Designing an antibody against the S4 domain of a tyrosine-tRNA ligase

The starting design is an antibody Fv whose loops sit against strands and loops of the target, the S4 RNA-binding domain of Prochlorococcus marinus tyrosine-tRNA ligase. All structures and outcomes here are computed, not measured.

Target: AKAFYLFSKMEMCSSSSEARRQILGGGVRIDGKKIMDPNLEFHTPDDLIGKILQVGKKKFLRVST

Starting design: VH: EVQLVQSGAEVKKPGSSVKVSCKASGYTLSDYYLSWVRQAPGQGLEWMGVILLLRDYTNYAQKFQGRVTITADESTSTAYMELSSLRSEDTAVYYCARKTIEEGDIFDYWGQGTLVTVSS VL: NFMLTQPHSVSESPGKTVTISCTRSSGSIRSLPVQWYQQRPGSAPTTVIYENNKRPSGVPDRFSGSIDSSSNSASLTISGLKTEDEADYYCQSSDARNSEWVFGGGTKLTVL

Structure prediction before any mutation:
Amino acid sequence: AKAFYLFSKMEMCSSSSEARRQILGGGVRIDGKKIMDPNLEFHTPDDLIGKILQVGKKKFLRVST
Amino acid sequence: EVQLVQSGAEVKKPGSSVKVSCKASGYTLSDYYLSWVRQAPGQGLEWMGVILLLRDYTNYAQKFQGRVTITADESTSTAYMELSSLRSEDTAVYYCARKTIEEGDIFDYWGQGTLVTVSS
Amino acid sequence: NFMLTQPHSVSESPGKTVTISCTRSSGSIRSLPVQWYQQRPGSAPTTVIYENNKRPSGVPDRFSGSIDSSSNSASLTISGLKTEDEADYYCQSSDARNSEWVFGGGTKLTVL
Repeated sequence: AKAFYLFSKMEMCSSSSEARRQILGGGVRIDGKKIMDPNLEFHTPDDLIGKILQVGKKKFLRVST
Repeated sequence: EVQLVQSGAEVKKPGSSVKVSCKASGYTLSDYYLSWVRQAPGQGLEWMGVILLLRDYTNYAQKFQGRVTITADESTSTAYMELSSLRSEDTAVYYCARKTIEEGDIFDYWGQGTLVTVSS
Repeated sequence: NFMLTQPHSVSESPGKTVTISCTRSSGSIRSLPVQWYQQRPGSAPTTVIYENNKRPSGVPDRFSGSIDSSSNSASLTISGLKTEDEADYYCQSSDARNSEWVFGGGTKLTVL
């Protein structure tokens, strides 16, 4: 699954378009690492378990099962 | 003004442990990723691990998994890195470094470094 | 796991231009942003480039960064070299899958 889709699906962003804009604009991090490619792929849903998704300064989600 | 002030130099014997402190001022410690990075004499930078206290999150580089523990105490605004089962190749300067959660993907403030010497 | 490979040393004369390469061993250099750090002897590193090509406030515009997908590398370019630029330079990127920050091996810049 691609990063822009995951951030929209998990409601960190209101839409896929917003997720793509936030990633390209530098507003998105995974475990503190900035993501700049909206099409960055994660091979399985399990790749994200335990990671912290972040949009902007204050919006965080710890991924669990 | 943001500052990270580390504990003083240490000399340790092989097989022992060391615990280095990093006192943060000028910001709320728990709100930012804080990493530990070491540098052996004449060598490059090596990332060891990170804490984000607000989220009860730690992560360690594979190389140090099982030997490193990173903790923090918000009441004293101090982070700690403990490295166990020390060997001579663990002789290095150890840095704490803050990673911003705002704009930029940088370690924006670094401690002064703590020299840990492991001698037989 | 990937590595970032830099030349061990480079040298160039004052007023000239030097380029320091940073080659990623696996995965695309474009996957996550590249930072560059300067470290003078006895001091902690400081950021000179972040997000591939951006400068923090206070860093002179003679420092620039770039990415090249065909060679899978990043580059730090310093024009108008000054003797104060003599330092070690490290590239840094990240691995989102392993949740690790990765530094290059470092390059010693000598200004002759």

Binder residues are marked HC (heavy chain) or LC (light chain), and numbering is sequential along each chain. HC CDR2 lies on target I52 and F60, HC Y33 on target D31 and G32, and HC CDR3 beside target R29 and K57. The LC loops cover target K33 to M36.

Problem: What follows from Y to H at HC position 33 (CDR1), with D to F at LC position 95 (CDR3)?

Solution: Predicted affinity falls sharply. The tyrosine rests on target D31 and G32 and hydrogen-bonds to the G32 backbone, while the aspartate only grazes target K33. The candidate cannot be placed reliably, so blaming the lost tyrosine is an inference.

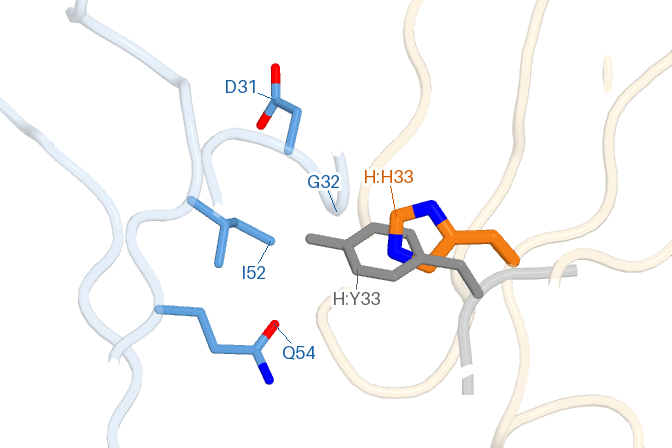
Y to H at HC position 33, with the old side chain gray, the new one orange, and target D31, G32, I52 and Q54 blue. Throughout, dashed lines are the polar contacts of just the one model drawn; the text counts only contacts that most of the models share.

Problem: How does D to L at HC position 105 fare with S to I at LC position 94, both in CDR3 loops?

Solution: This is a far poorer predicted binder, with no dependable pose. The aspartate forms a salt bridge with target R29, and the serine lies against target K33. Hydrophobic replacements may suit these charged neighbours badly.

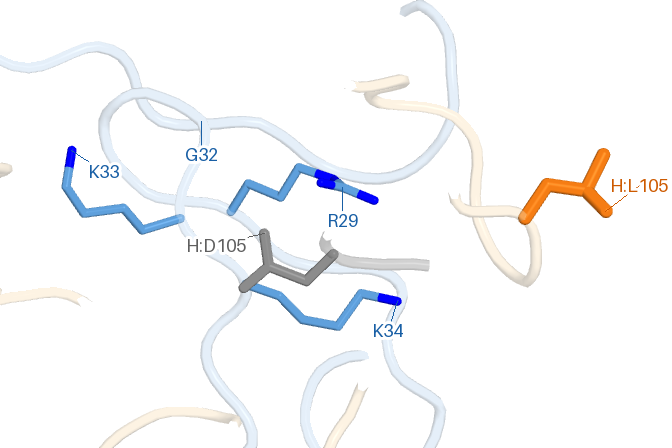
D to L at HC position 105, overlaid on the earlier pose, near target R29, K33 and K34.

Problem: What about Y to F at HC position 33, with R to G at LC position 97 (CDR3)?

Solution: The pair is predicted to be deleterious. Phenylalanine lacks the hydroxyl that bonds to target G32, and glycine lacks the side chain that bonds to target H43. Either loss could matter, but the new pose is uncertain.

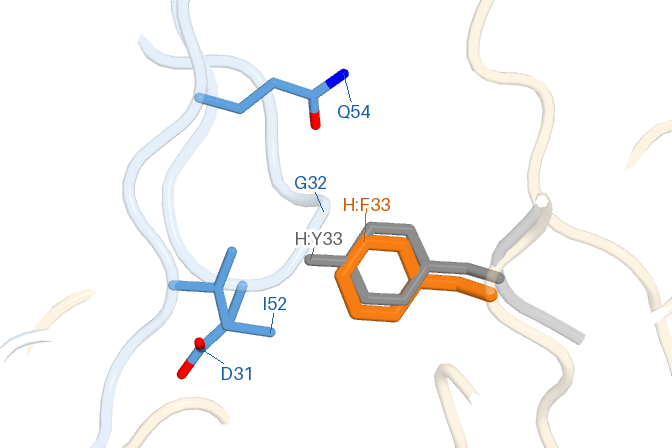
Y to F at HC position 33, near target D31 and G32.

Problem: What comes of L to F at HC position 52, R to L at HC position 55 and K to N at LC position 54, all in CDR2 loops?

Solution: The modelled interface improves, making this the current lead. HC F52 settles on target I52 and F60, which the old leucine hardly reaches. HC L55 keeps the arginine's contacts with that pair and its backbone bond to target R62. Fuller nonpolar coverage of this hydrophobic patch probably helps. LC position 54 makes no lasting contact either way.

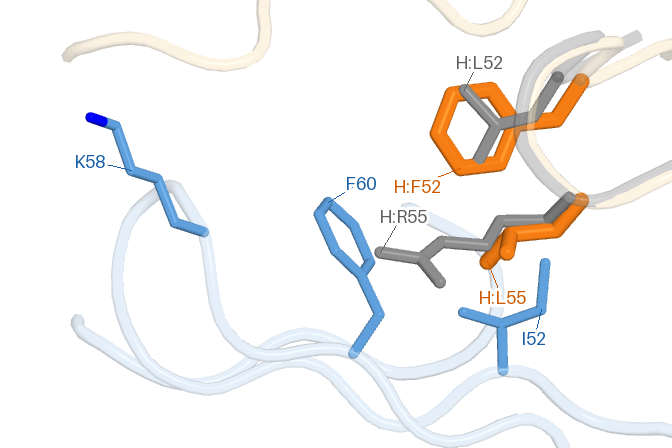
L to F at HC position 52 and R to L at HC position 55, near target I52 and F60.

Problem: How does the current lead respond to W to D at LC position 101 (CDR3)?

Solution: Predicted affinity rises, and the substitution is kept. A ring lying on target G32 and K33 gives way to a salt bridge with K33, suggesting that charge pairing outweighs bulk here. LC A96 also gains contacts with target L40 and K51, although HC D105 loses its bridge to target R29 and HC K99 approaches the like-charged target K33.

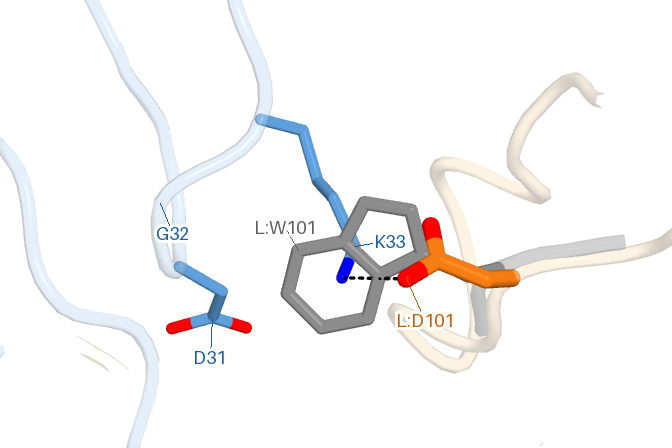
W to D at LC position 101, near target G32 and K33.

Problem: What happens with Y to R at HC position 57 (CDR2) and S to N at LC position 99 (CDR3)?

Solution: The modelled interface deteriorates greatly. Both original residues hydrogen-bond to target D31, and the tyrosine also covers target I52. Arginine could in principle pair with that aspartate, but no trustworthy pose emerges to explain the result.

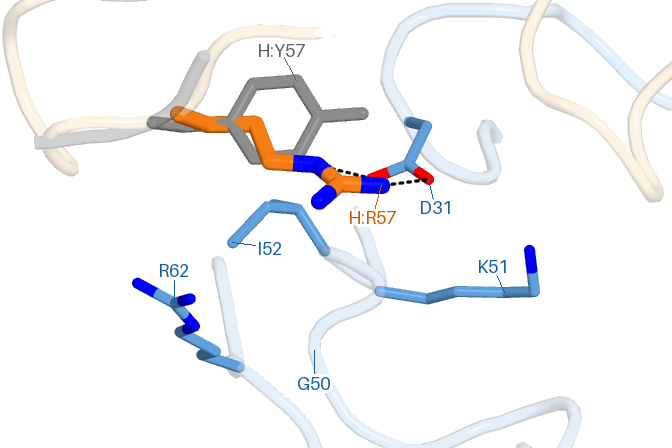
Y to R at HC position 57, near target D31, I52 and R62.

Problem: What is the effect of I to P at HC position 101 (CDR3), with D to N at LC position 101?

Solution: Predicted affinity falls steeply. Proline makes backbone bonds to target R29 and Q54, where isoleucine has only glancing contacts. However, neutral asparagine gives up the salt bridge to target K33, and HC E102 loses its bridge to target K57. These losses plausibly dominate.

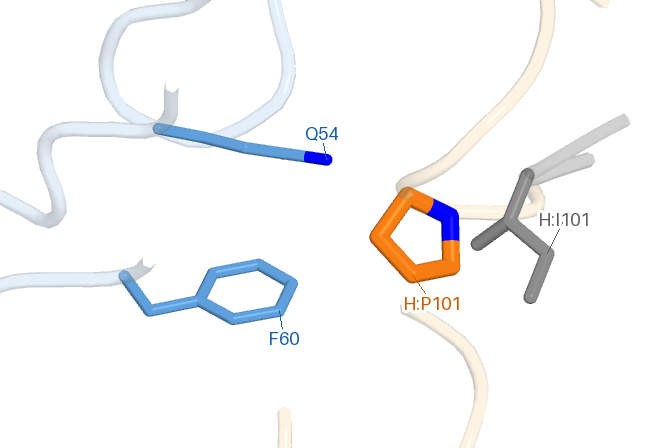
I to P at HC position 101, with the old binder overlaid on the new pose, near target Q54 and F60.

Problem: How do E to A at HC position 102 and N to D at LC position 98, both in CDR3 loops, turn out?

Solution: The candidate is a poorer predicted binder. Alanine cannot keep the salt bridge to target K57 and merely brushes target R29, while LC position 98 loses a faint contact with target K51. Leaving K57 unpartnered is a likely cost.

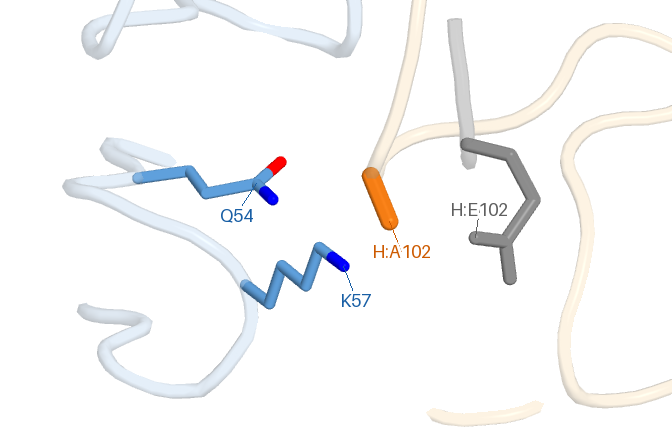
E to A at HC position 102, with the old binder overlaid on the new pose, near target Q54 and K57.

Problem: What results from Y to F at HC position 57, with G to A at HC position 104 (CDR3)?

Solution: Predicted affinity falls. The ring still lies on target D31 and I52 but loses its hydrogen bond to D31. Alanine loses glycine's backbone bond to target R29, and the bridge to target K57 also goes. New backbone bonds elsewhere in HC CDR3 apparently do not compensate.

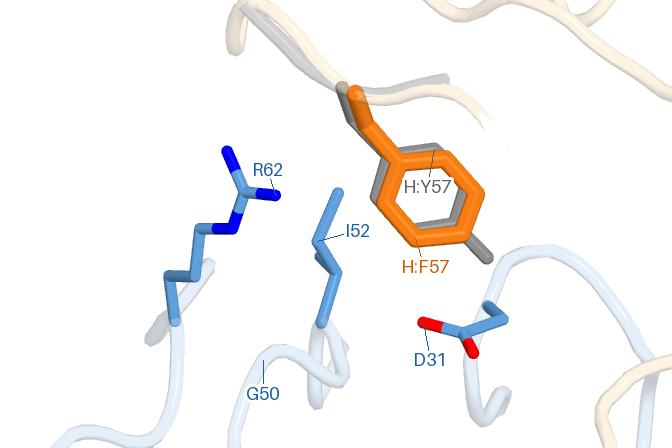
Y to F at HC position 57, near target D31, I52 and R62.

Problem: What does D to Q at HC position 105 do alone?

Solution: It is predicted to be strongly deleterious. Glutamine keeps the packing and hydrogen bond at target K34 and adds contact with target K33, while LC contacts with target M36 and L40 disappear. The contacts hardly explain so large a drop; negative charge may matter in this basic neighbourhood.

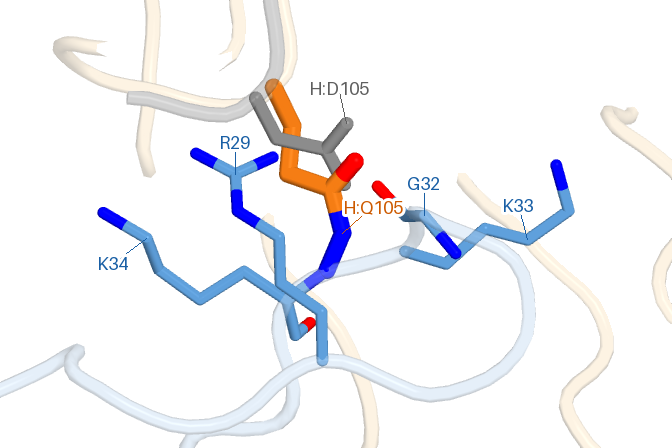
D to Q at HC position 105, near target R29, K33 and K34.

Problem: How does R to G at LC position 97 fare with D to E at LC position 101?

Solution: The modelled interface deteriorates. The backbone bond to target K51 and the salt bridge to target K33 both survive. The cost may be indirect, since HC E102 loses its bridge to target K57 and LC A96 leaves target L40.

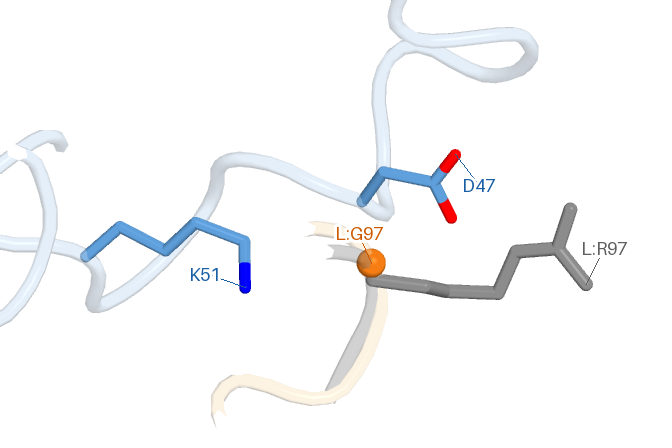
R to G at LC position 97, near target D47 and K51.

Problem: What follows from G to K at HC position 104, with A to I at LC position 96 (CDR3)?

Solution: This is a better predicted binder and becomes the current lead. Where alanine touches target L40, isoleucine nestles among target I30, K33, I35 and F42. Lysine preserves the backbone bond to target R29, and its loop gains backbone bonds to target Q54 and K34. Filling the largely hydrophobic pocket is a plausible reason, though neither substitution is tested alone.

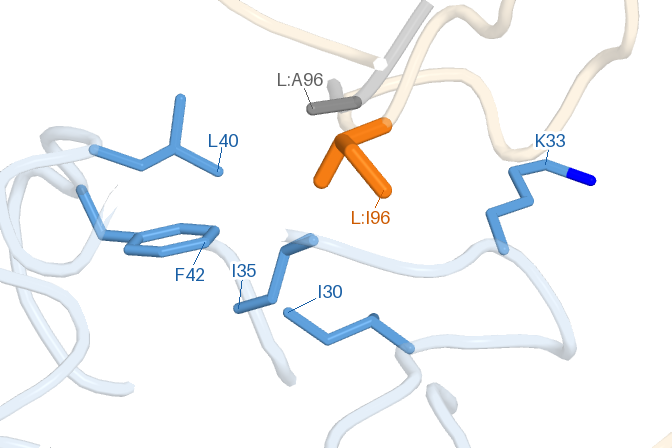
A to I at LC position 96, near target I30, K33, I35, L40 and F42.

Problem: What about I to T at HC position 101, with I to S at LC position 96?

Solution: Predicted affinity falls a long way. Threonine retains the backbone bond to target Q54, but small, polar serine leaves the pocket and touches target L40 instead. This supports the inference that the pocket favors hydrophobic bulk.

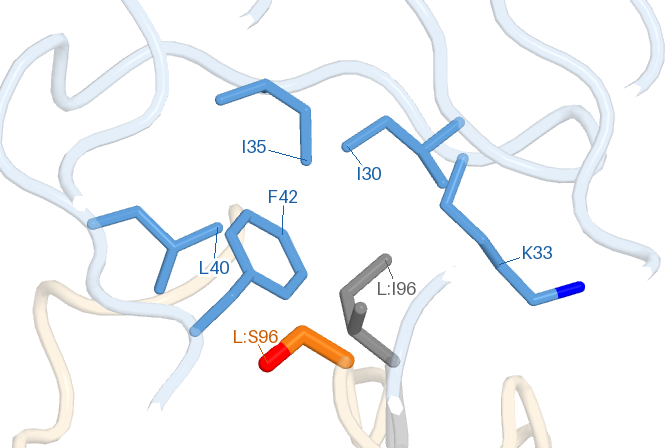
I to S at LC position 96, near target I30, K33, I35, L40 and F42.

Problem: What happens in CDR3 with T to D at HC position 100 and E to Y at HC position 102?

Solution: The pair is predicted to be beneficial and joins the current lead. Aspartate keeps the backbone bond to target R29, and tyrosine lies against target K57 as glutamate does. HC K99 gains a bond to target G32 and HC I101 engages target R29, while HC D105 loses its bond to target K34. The loop as a whole may sit better.

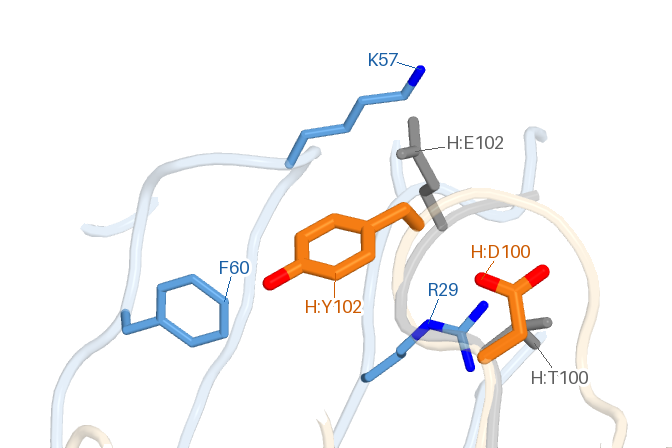
T to D at HC position 100 and E to Y at HC position 102, near target R29, K57 and F60.

Problem: What comes of Y to E at HC position 102, with K to G at HC position 104?

Solution: Predicted affinity falls. Glutamate restores a salt bridge to target K57 and glycine keeps the backbone bond to target R29. Yet HC K99 loses its bond to target G32, and HC I101 no longer rests on target R29 and G32. The loop's fit seems to count for more than the regained bridge.

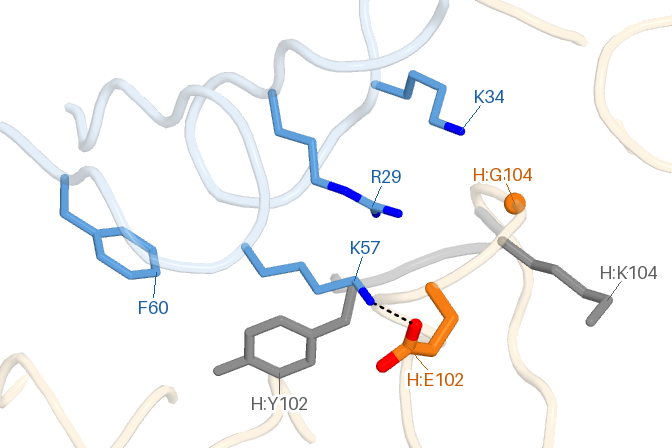
Y to E at HC position 102 and K to G at HC position 104, near target R29, K34 and K57.

The best design overall, a far better predicted binder than the start, carries HC F52, L55, D100, Y102 and K104 with LC N54, I96 and D101.

Final design: VH: EVQLVQSGAEVKKPGSSVKVSCKASGYTLSDYYLSWVRQAPGQGLEWMGVIFLLLDYTNYAQKFQGRVTITADESTSTAYMELSSLRSEDTAVYYCARKDIYEKDIFDYWGQGTLVTVSS VL: NFMLTQPHSVSESPGKTVTISCTRSSGSIRSLPVQWYQQRPGSAPTTVIYENNNRPSGVPDRFSGSIDSSSNSASLTISGLKTEDEADYYCQSSDIRNSEDVFGGGTKLTVL

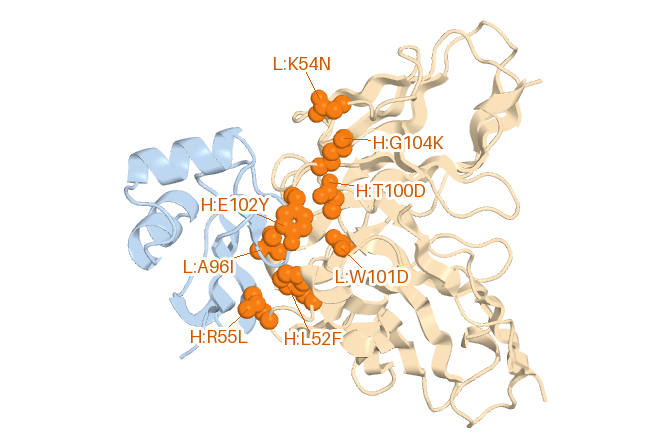
The final complex, with the target pale blue, the binder pale orange and side chains that differ from the start as orange spheres.

The predictions favor hydrophobic side chains in two places: HC F52 and L55 over target I52 and F60, and LC I96 among target I30, I35 and F42. They favor aspartate at LC position 101, facing target K33, and at HC position 105, beside target R29 and K34; only these two preferences rest on single substitutions. Around target D31 and G32, they favor keeping the hydroxyls of HC Y33, HC Y57 and LC S99. HC CDR3 does best with its backbone against target R29 and with HC Y102 on target K57. The predictions argue against neutralizing those aspartates, removing those hydroxyls, shrinking LC I96, or gaining a salt bridge at the expense of the loop's fit.